Editing a nanobody against an HPr family phosphocarrier protein from Ferrimonas

The target, an HPr family phosphocarrier protein: MATRDVTIAAPYGLHTRPAAVLVRQAQRYDADIILHCDGEQANCKSLFKLQMLNLCHGSTVTIEATGDDADLALRELTKLLKELR

The starting binder, a nanobody (VHH): QVQLVESGGGLVQPGGSLRLSCAASGFTISGYDMNWYRQVPGQGLEWVTSIDVEGFLLYADSVKGRFTVSRDNPKSTVSLQMNSLKPEDTGVYYCMALPYYPSRSVHWGQGTQVTVSS

Backbone model:
Amino acid sequence: MATRDVTIAAPYGLHTRPAAVLVRQAQRYDADIILHCDGEQANCKSLFKLQMLNLCHGSTVTIEATGDDADLALRELTKLLKELR
Amino acid sequence: QVQLVESGGGLVQPGGSLRLSCAASGFTISGYDMNWYRQVPGQGLEWVTSIDVEGFLLYADSVKGRFTVSRDNPKSTVSLQMNSLKPEDTGVYYCMALPYYPSRSVHWGQGTQVTVSS
Repeated sequence: MATRDVTIAAPYGLHTRPAAVLVRQAQRYDADIILHCDGEQANCKSLFKLQMLNLCHGSTVTIEATGDDADLALRELTKLLKELR
Repeated sequence: QVQLVESGGGLVQPGGSLRLSCAASGFTISGYDMNWYRQVPGQGLEWVTSIDVEGFLLYADSVKGRFTVSRDNPKSTVSLQMNSLKPEDTGVYYCMALPYYPSRSVHWGQGTQVTVSS
């Protein structure tokens, strides 16, 4: 299990379109990937769960990855989260 | 008073079609991503499709190619055309408006029943 913290840079948060981009990229990895925010969590491979988190601009999230490719997944998904608008 | 109202549900045989409508009042949908969810018997709430503020379309794999979502911002309506319906499409369909601005609320409709049965 590996984790990283990321601040949501998207001006309007991680809503439908940017959340869908994140879901598609997360699905490329075998690792289990969970986003944590304010005591809530969501499977990063499920758009429904991500929309329910309602991740706003400036929110700090923790990405948790477990699996053989967990370190790669964390690196690439952290980079993606910083670039999403 | 803010409200979303779904309509167009009903009973249809497998392979049939239905067109759902979602009408907004008390707010304009232009600043919202519009979503369709469904409550399937024995399952949780399932995302079906979305159309974002710029008109970008997203579909769940289970409905891609069969369902078409559209929005008409001047009329404050969203439509869902459902073709080639299957029994597993049975459920209560909800319209949901997801705002861009953090101070605005998410809005849900009360749902419309779709039943696909022979």

Numbering is sequential along each chain and follows no antibody scheme. The site spans target helices, which carry T16, R17, A20, L47, F48 and Q51, and a loop carrying Y12 and H15. In the binder's CDR1, D33 hydrogen-bonds to target H15 and T16, and N35 to target Q51. CDR2 meets target R17 with the acidic D52 and E54 and the aromatic F56, while CDR3 rests on target Y12 and H15. Framework residues Y37, L45 and W47 cover the target's hydrophobic L47 and F48.

Every structure and outcome here is computed, with no binding measurement behind it. Each round applies edits to the best binder so far, called the baseline.

Round 1. The edits are D52N, F56L, Y100F and P102R. Binder D52 forms a salt bridge with target R17, and F56 lies against that same arginine. Y100 rests on target Y12 and H15, and P102 grazes target C56. Is this set a gain, a loss or a wash? Prediction: A loss, so the starting design remains the baseline. The variant cannot be placed reliably on the target. Removing a negative charge beside R17 may contribute, but the four edits cannot be separated.

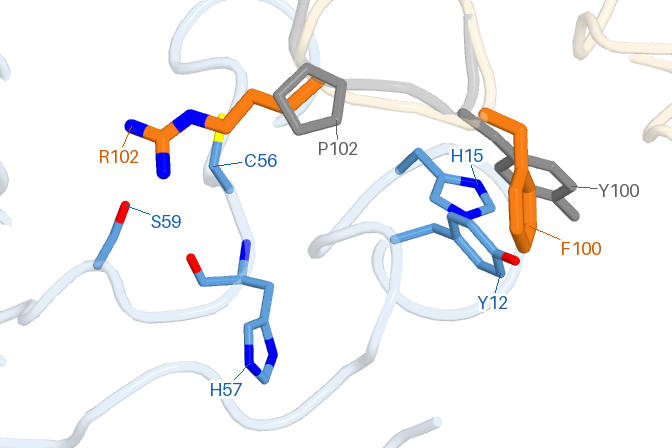
P102R and Y100F are laid onto the earlier design's pose near target Y12, H15 and C56, with old side chains gray, new ones orange and target residues blue. Here and below, any dashes link polar atoms that lie close in one sampled model; the text counts only contacts that most of the models share.

Round 2. Binder N35 hydrogen-bonds to target Q51, D52 and E54 pair with target R17, and Y100 touches target Y12 and H15. With N35H, D52E, E54V and Y100H, would the modelled binder hold on more firmly? Prediction: No, less firmly, and the edits are dropped. No dependable pose emerges. Valine cannot keep E54's salt bridge, which is one possible cost among several.

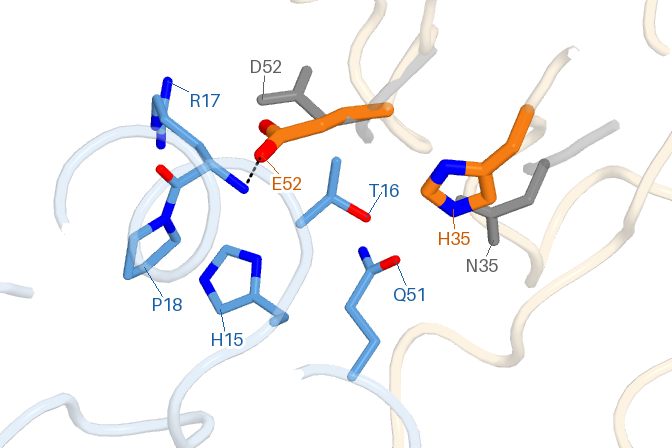
D52E and N35H are shown with target H15, T16, R17 and Q51.

Round 3. Binder D33 hydrogen-bonds to target H15 and T16, D52 and F56 engage target R17, and Y101 leans on target Y12. Do D33H, D52Y, F56E and Y101F strengthen the predicted hold? Prediction: No, binding gets weaker, and the baseline stands. The new contacts are uncertain, though replacing two small acids with rings could crowd this polar patch.

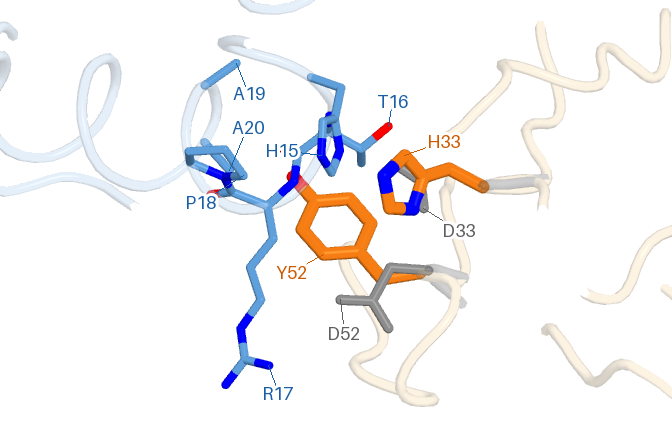
D33H and D52Y are laid onto the earlier design's pose beside target H15, T16, R17 and A20.

Round 4. Binder D52 forms its salt bridge with target R17, while V106 in CDR3 has no lasting contact. Do D52E and V106K undermine what the baseline already does well? Prediction: No, they build on it by a large margin, and both enter the baseline. E52 keeps the salt bridge, hydrogen-bonds to the backbone of target R17, and presses against target T16 and R17. K106 lies along target M52 and hydrogen-bonds to target N54. Elsewhere, Y100's backbone gains a hydrogen bond to target H15, while E54 loses its salt bridge and L58 leaves target A20. Longer side chains seem to reach new partners, but neither edit can claim the credit alone.

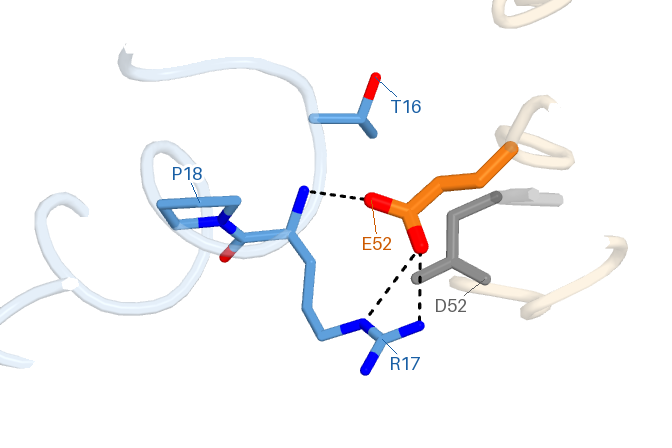
D52E is shown with target T16, R17 and P18.

Round 5. Binder F56 sits against target R17, and S103 has no stable partner. Statement: F56Y and S103V would impair recognition of the target. True? Prediction: Not true; recognition stays about steady, and the baseline is unchanged. Y56 still lies on R17, and V103 finds no regular contact. The aromatic ring appears to do the same job with or without a hydroxyl.

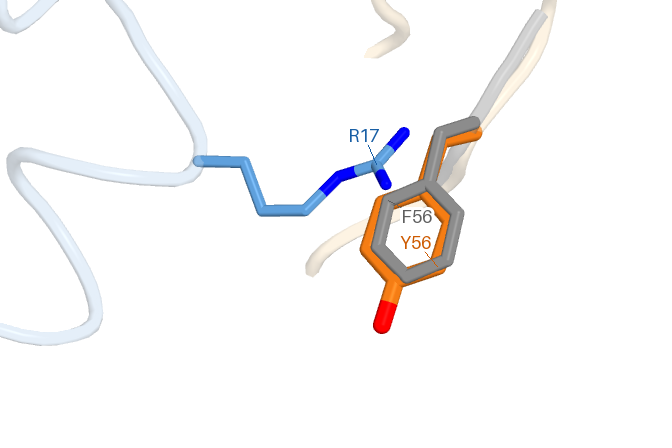
F56Y is shown beside target R17.

Round 6. Binder D33 nestles against target T16, hydrogen-bonding to its side chain and backbone, while Y59 only brushes target R24. A quick check on D33N and Y59F: gain, loss or wash? Prediction: A large loss, and neither edit is kept. There is no trustworthy pose to inspect. D33N is the likelier cause, since it removes a charge and turns a hydrogen-bond acceptor into a donor at a closely engaged position, but it is not tested alone.

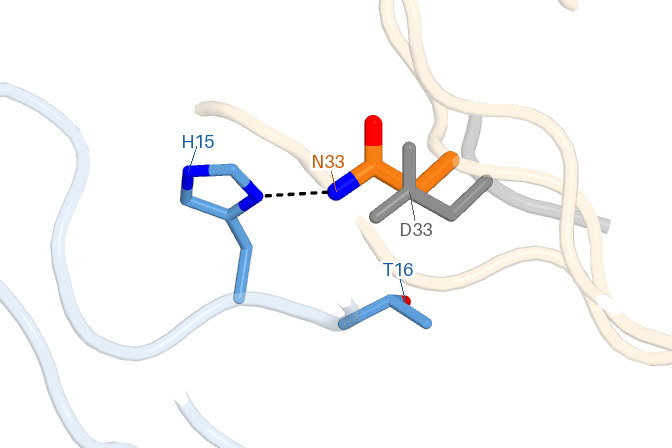
D33N is shown with target H15 and T16.

Round 7. Binder L98 now rests on target Q51, and K106 contacts target M52 and N54. With L98Y and K106I, would the binder be expected to grip more firmly? Prediction: No, far less firmly, so the baseline stays. The variant's placement is unresolved. Isoleucine cannot make lysine's hydrogen bond, and tyrosine may be too bulky for leucine's space.

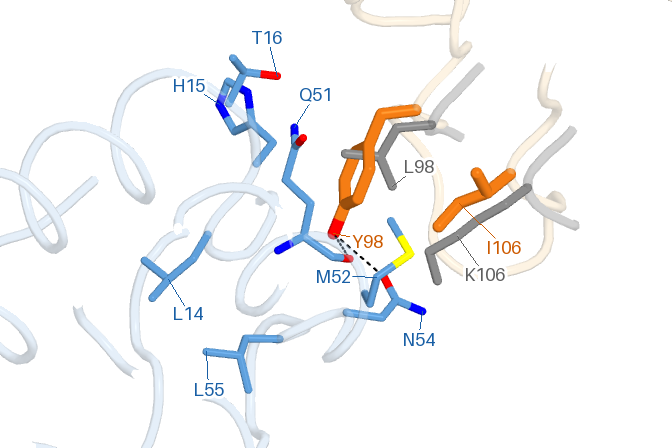
L98Y and K106I are shown among target H15, Q51, M52 and N54.

Round 8. Binder N35 hydrogen-bonds to target Q51, L58 touches target R17, P102 sits on target C56, and K106 reaches target M52 and N54. Do N35S, L58F, P102R and K106E strengthen the computed hold? Prediction: No, binding gets much weaker, and all four are discarded. Without a reliable pose the cause stays open. Serine may fall short of Q51, and the charge reversal at 106 may upset the contacts lysine makes.

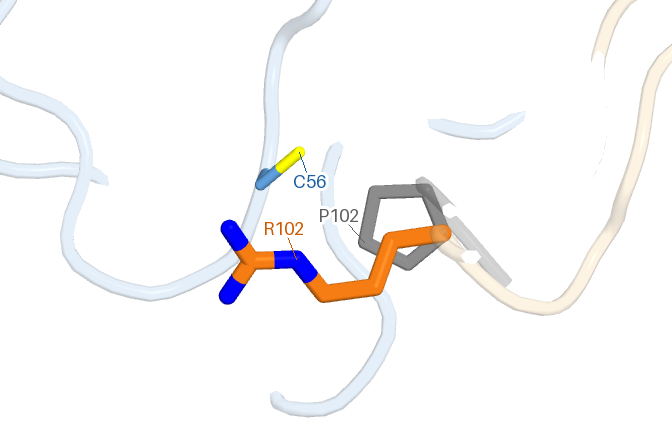
P102R is laid onto the earlier design's pose beside target C56.

Round 9. Binder T28 and S103 make no persistent contact, F56 lies on target R17, and P99 skims target H15. Do T28S, F56Y, P99L and S103V undermine the baseline? Prediction: No, they build on it, and all four are carried forward. Y56 stays on R17, and the other new residues have no steady partners. Binder Y100 now meets target T16 and hydrogen-bonds to its side chain and backbone, giving up target Y12 and the backbone bond to target H15. P102 leaves target C56. Since F56Y and S103V make no clear difference in round 5, the gain probably needs T28S or P99L. Removing a rigid proline may let neighbouring Y100 resettle.

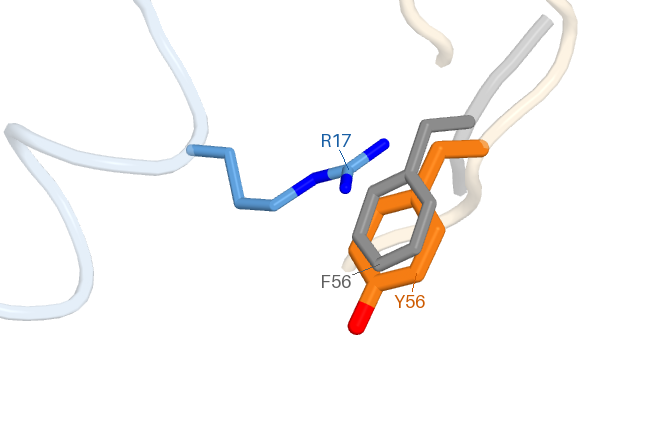
F56Y is shown next to target R17.

Round 10. Binder Y56 rests on target R17, and Y101 on target Y12. Statement: Y56W and Y101W would impair recognition. True? Prediction: True, recognition is impaired, and the tyrosines stay. Both tryptophans keep the same partners, and binder E52 even gains a hydrogen bond to target H15, so the contacts do not explain the decline.

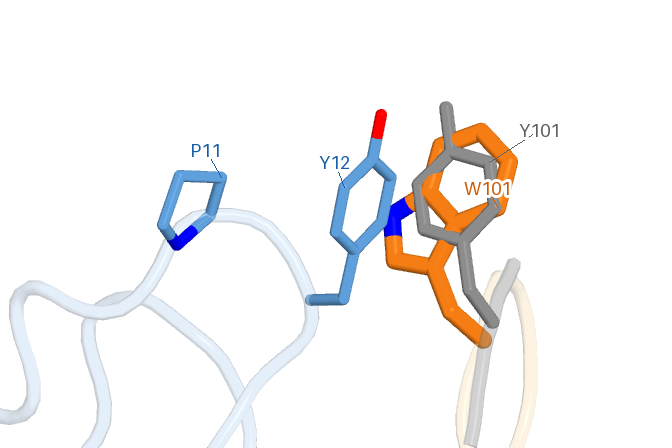
Y101W is shown with target P11 and Y12.

Round 11. Binder L98 lies against target Q51, and Y101 against target Y12. Are L98E and Y101E a gain, a loss or a wash? Prediction: A large loss, leaving the baseline as it is. No convincing pose is found. Both edits put charge where a neutral side chain covers the target, and burying a carboxylate without a partner is likely to be costly.

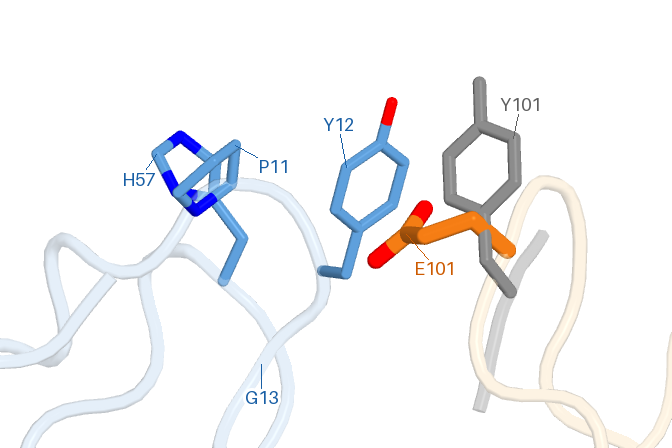
Y101E is shown with target P11, Y12, G13 and H57.

Round 12. Binder E52 touches target T16 and R17, holding the arginine by a salt bridge and a hydrogen bond to its backbone. P102 now has no consistent contact. With E52D and P102D, would the modelled binder hold on more firmly? Prediction: Yes, more firmly, and both join the baseline. D52 keeps only the salt bridge, and D102 has no steady partner. However, binder E54 regains its salt bridge with target R17, and D33 gains hydrogen bonds to target H15 and the T16 backbone. L98 leaves target Q51, and Y100 loses its hydrogen bonds to target T16. The shorter acid may give its neighbours room in this baseline, although P102D could instead act through CDR3's shape or charge.

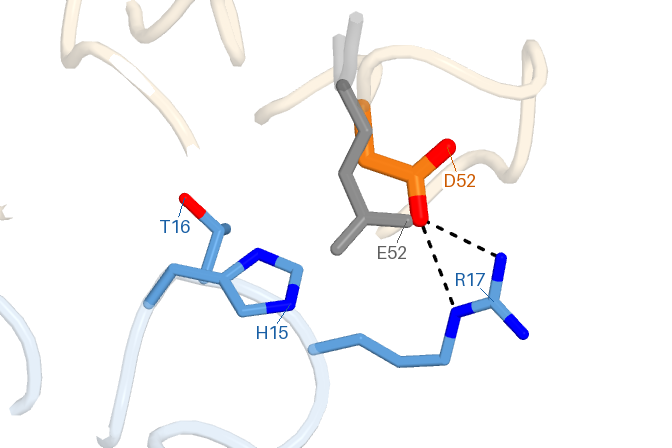
E52D is shown with target H15, T16 and R17.

Round 13. Binder N35 hydrogen-bonds to target Q51, D52 pairs with target R17, and Y101 covers target Y12. K106 lies on target M52 and hydrogen-bonds to target N54 and the Q51 backbone. Do N35P, D52E, Y101K and K106S strengthen the predicted hold? Prediction: No, binding gets far weaker, and none is kept. The pose is too uncertain to read. Proline lacks asparagine's amide, lysine lacks tyrosine's ring, and serine lacks lysine's reach, so several contacts may fail together.

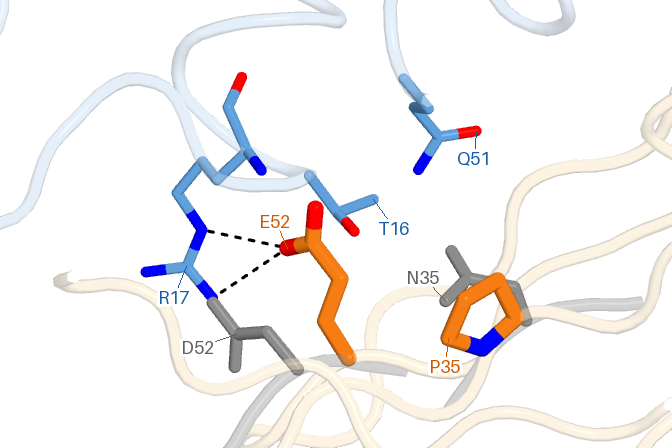
D52E and N35P are shown with target T16, R17 and Q51.

Round 14. Binder Y100 rests on target Y12 and H15, and Y101 on target Y12. Do Y100L and Y101F undermine what the baseline does well? Prediction: Yes, they undermine it, and both are set aside. The replacements touch the same target residues, so the contacts offer no clear reason. Tyrosine's shape or hydroxyl may matter at either position.

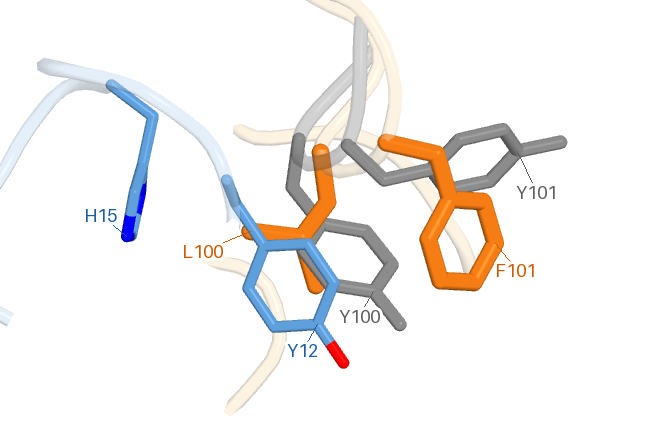
Y100L and Y101F are shown with target Y12 and H15.

Round 15. Binder E54 forms a salt bridge with target R17, and Y100 contacts target Y12 and H15. Statement: E54R and Y100M would impair recognition. True? Prediction: True, recognition suffers, and the baseline holds. M100 keeps both partners, but R54 finds none. Binder D52 also loses its salt bridge with target R17, while target R24 loses a hydrogen bond to binder Y59's backbone and a salt bridge with binder D61. Repulsion between R54 and target R17 plausibly shifts CDR2, though Y100M may contribute too.

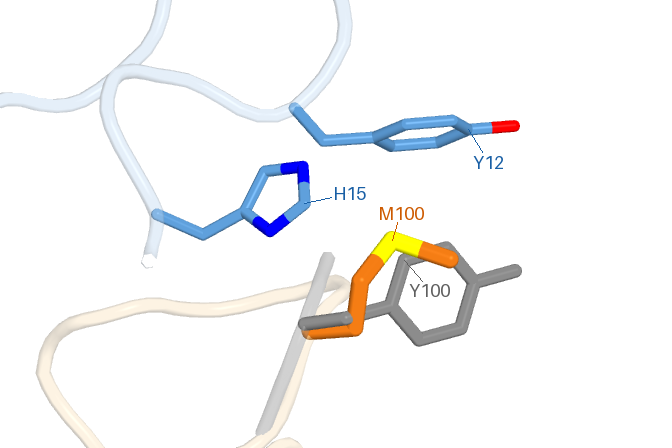
Y100M is shown with target Y12 and H15.

Round 16. Binder L58 sits on target T16 and A20, and Y100 on target Y12 and H15. A quick check on L58N and Y100N: gain, loss or wash? Prediction: A large loss, and neither is adopted. N58 hydrogen-bonds to target R24 and N100 to target H15, but the old packing disappears, as do the links from binder Y59 and D61 to target R24. The new hydrogen bonds apparently cannot make up for those losses.

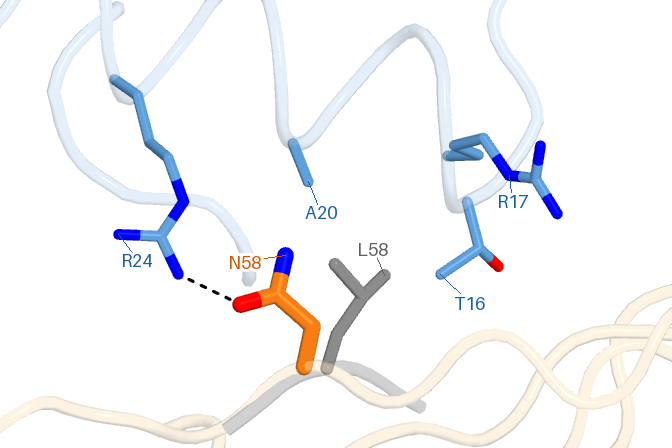
L58N is shown with target T16, R17, A20 and R24.

The best design overall comes from round 12 and is predicted to bind far better than the start. It carries T28S, F56Y, P99L, P102D, S103V and V106K, with position 52 back at aspartate.

Its sequence: QVQLVESGGGLVQPGGSLRLSCAASGFSISGYDMNWYRQVPGQGLEWVTSIDVEGYLLYADSVKGRFTVSRDNPKSTVSLQMNSLKPEDTGVYYCMALLYYDVRSKHWGQGTQVTVSS

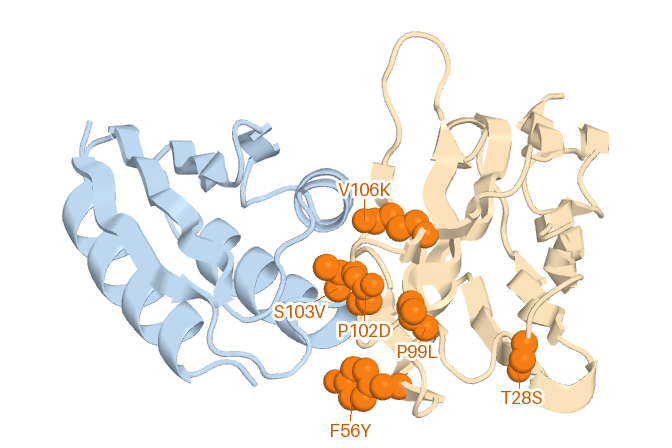
The whole final complex is shown with the target pale blue, the binder pale orange and the side chains that differ from the start as orange spheres.

What does this target want from a binder? Every round combines edits, so preferences at single positions are inferences. Around target H15, T16 and R17, the predictions favor acids: D33 for hydrogen bonds, and D52 and E54 for salt bridges, with glutamate also workable at 52. They favor phenylalanine or tyrosine at binder position 56 against target R17, and leucine at 58 over target T16 and A20. Nearby, binder D61 and the backbone of Y59 hold target R24.

In CDR3, the predictions favor leucine at 98 and tyrosines at 100 and 101 to cover target Y12 and H15. Lysine suits 106, where its long chain lies on target M52 and it hydrogen-bonds to target N54 and the Q51 backbone. Binder V103 and R104 add packing against target N54 and C56, and binder N35 and Y37 hydrogen-bond to target Q51. The framework's Y37, L45, W47 and W108 cover the target's hydrophobic L47, F48 and M52, although no edit tests them.

The predictions disfavor variants that neutralize binder D33, put a positive charge at 54, replace N35 or K106, swap both tyrosines at 56 and 101 for tryptophan, or bring small polar or charged side chains into the packing positions 58, 98, 100 and 101.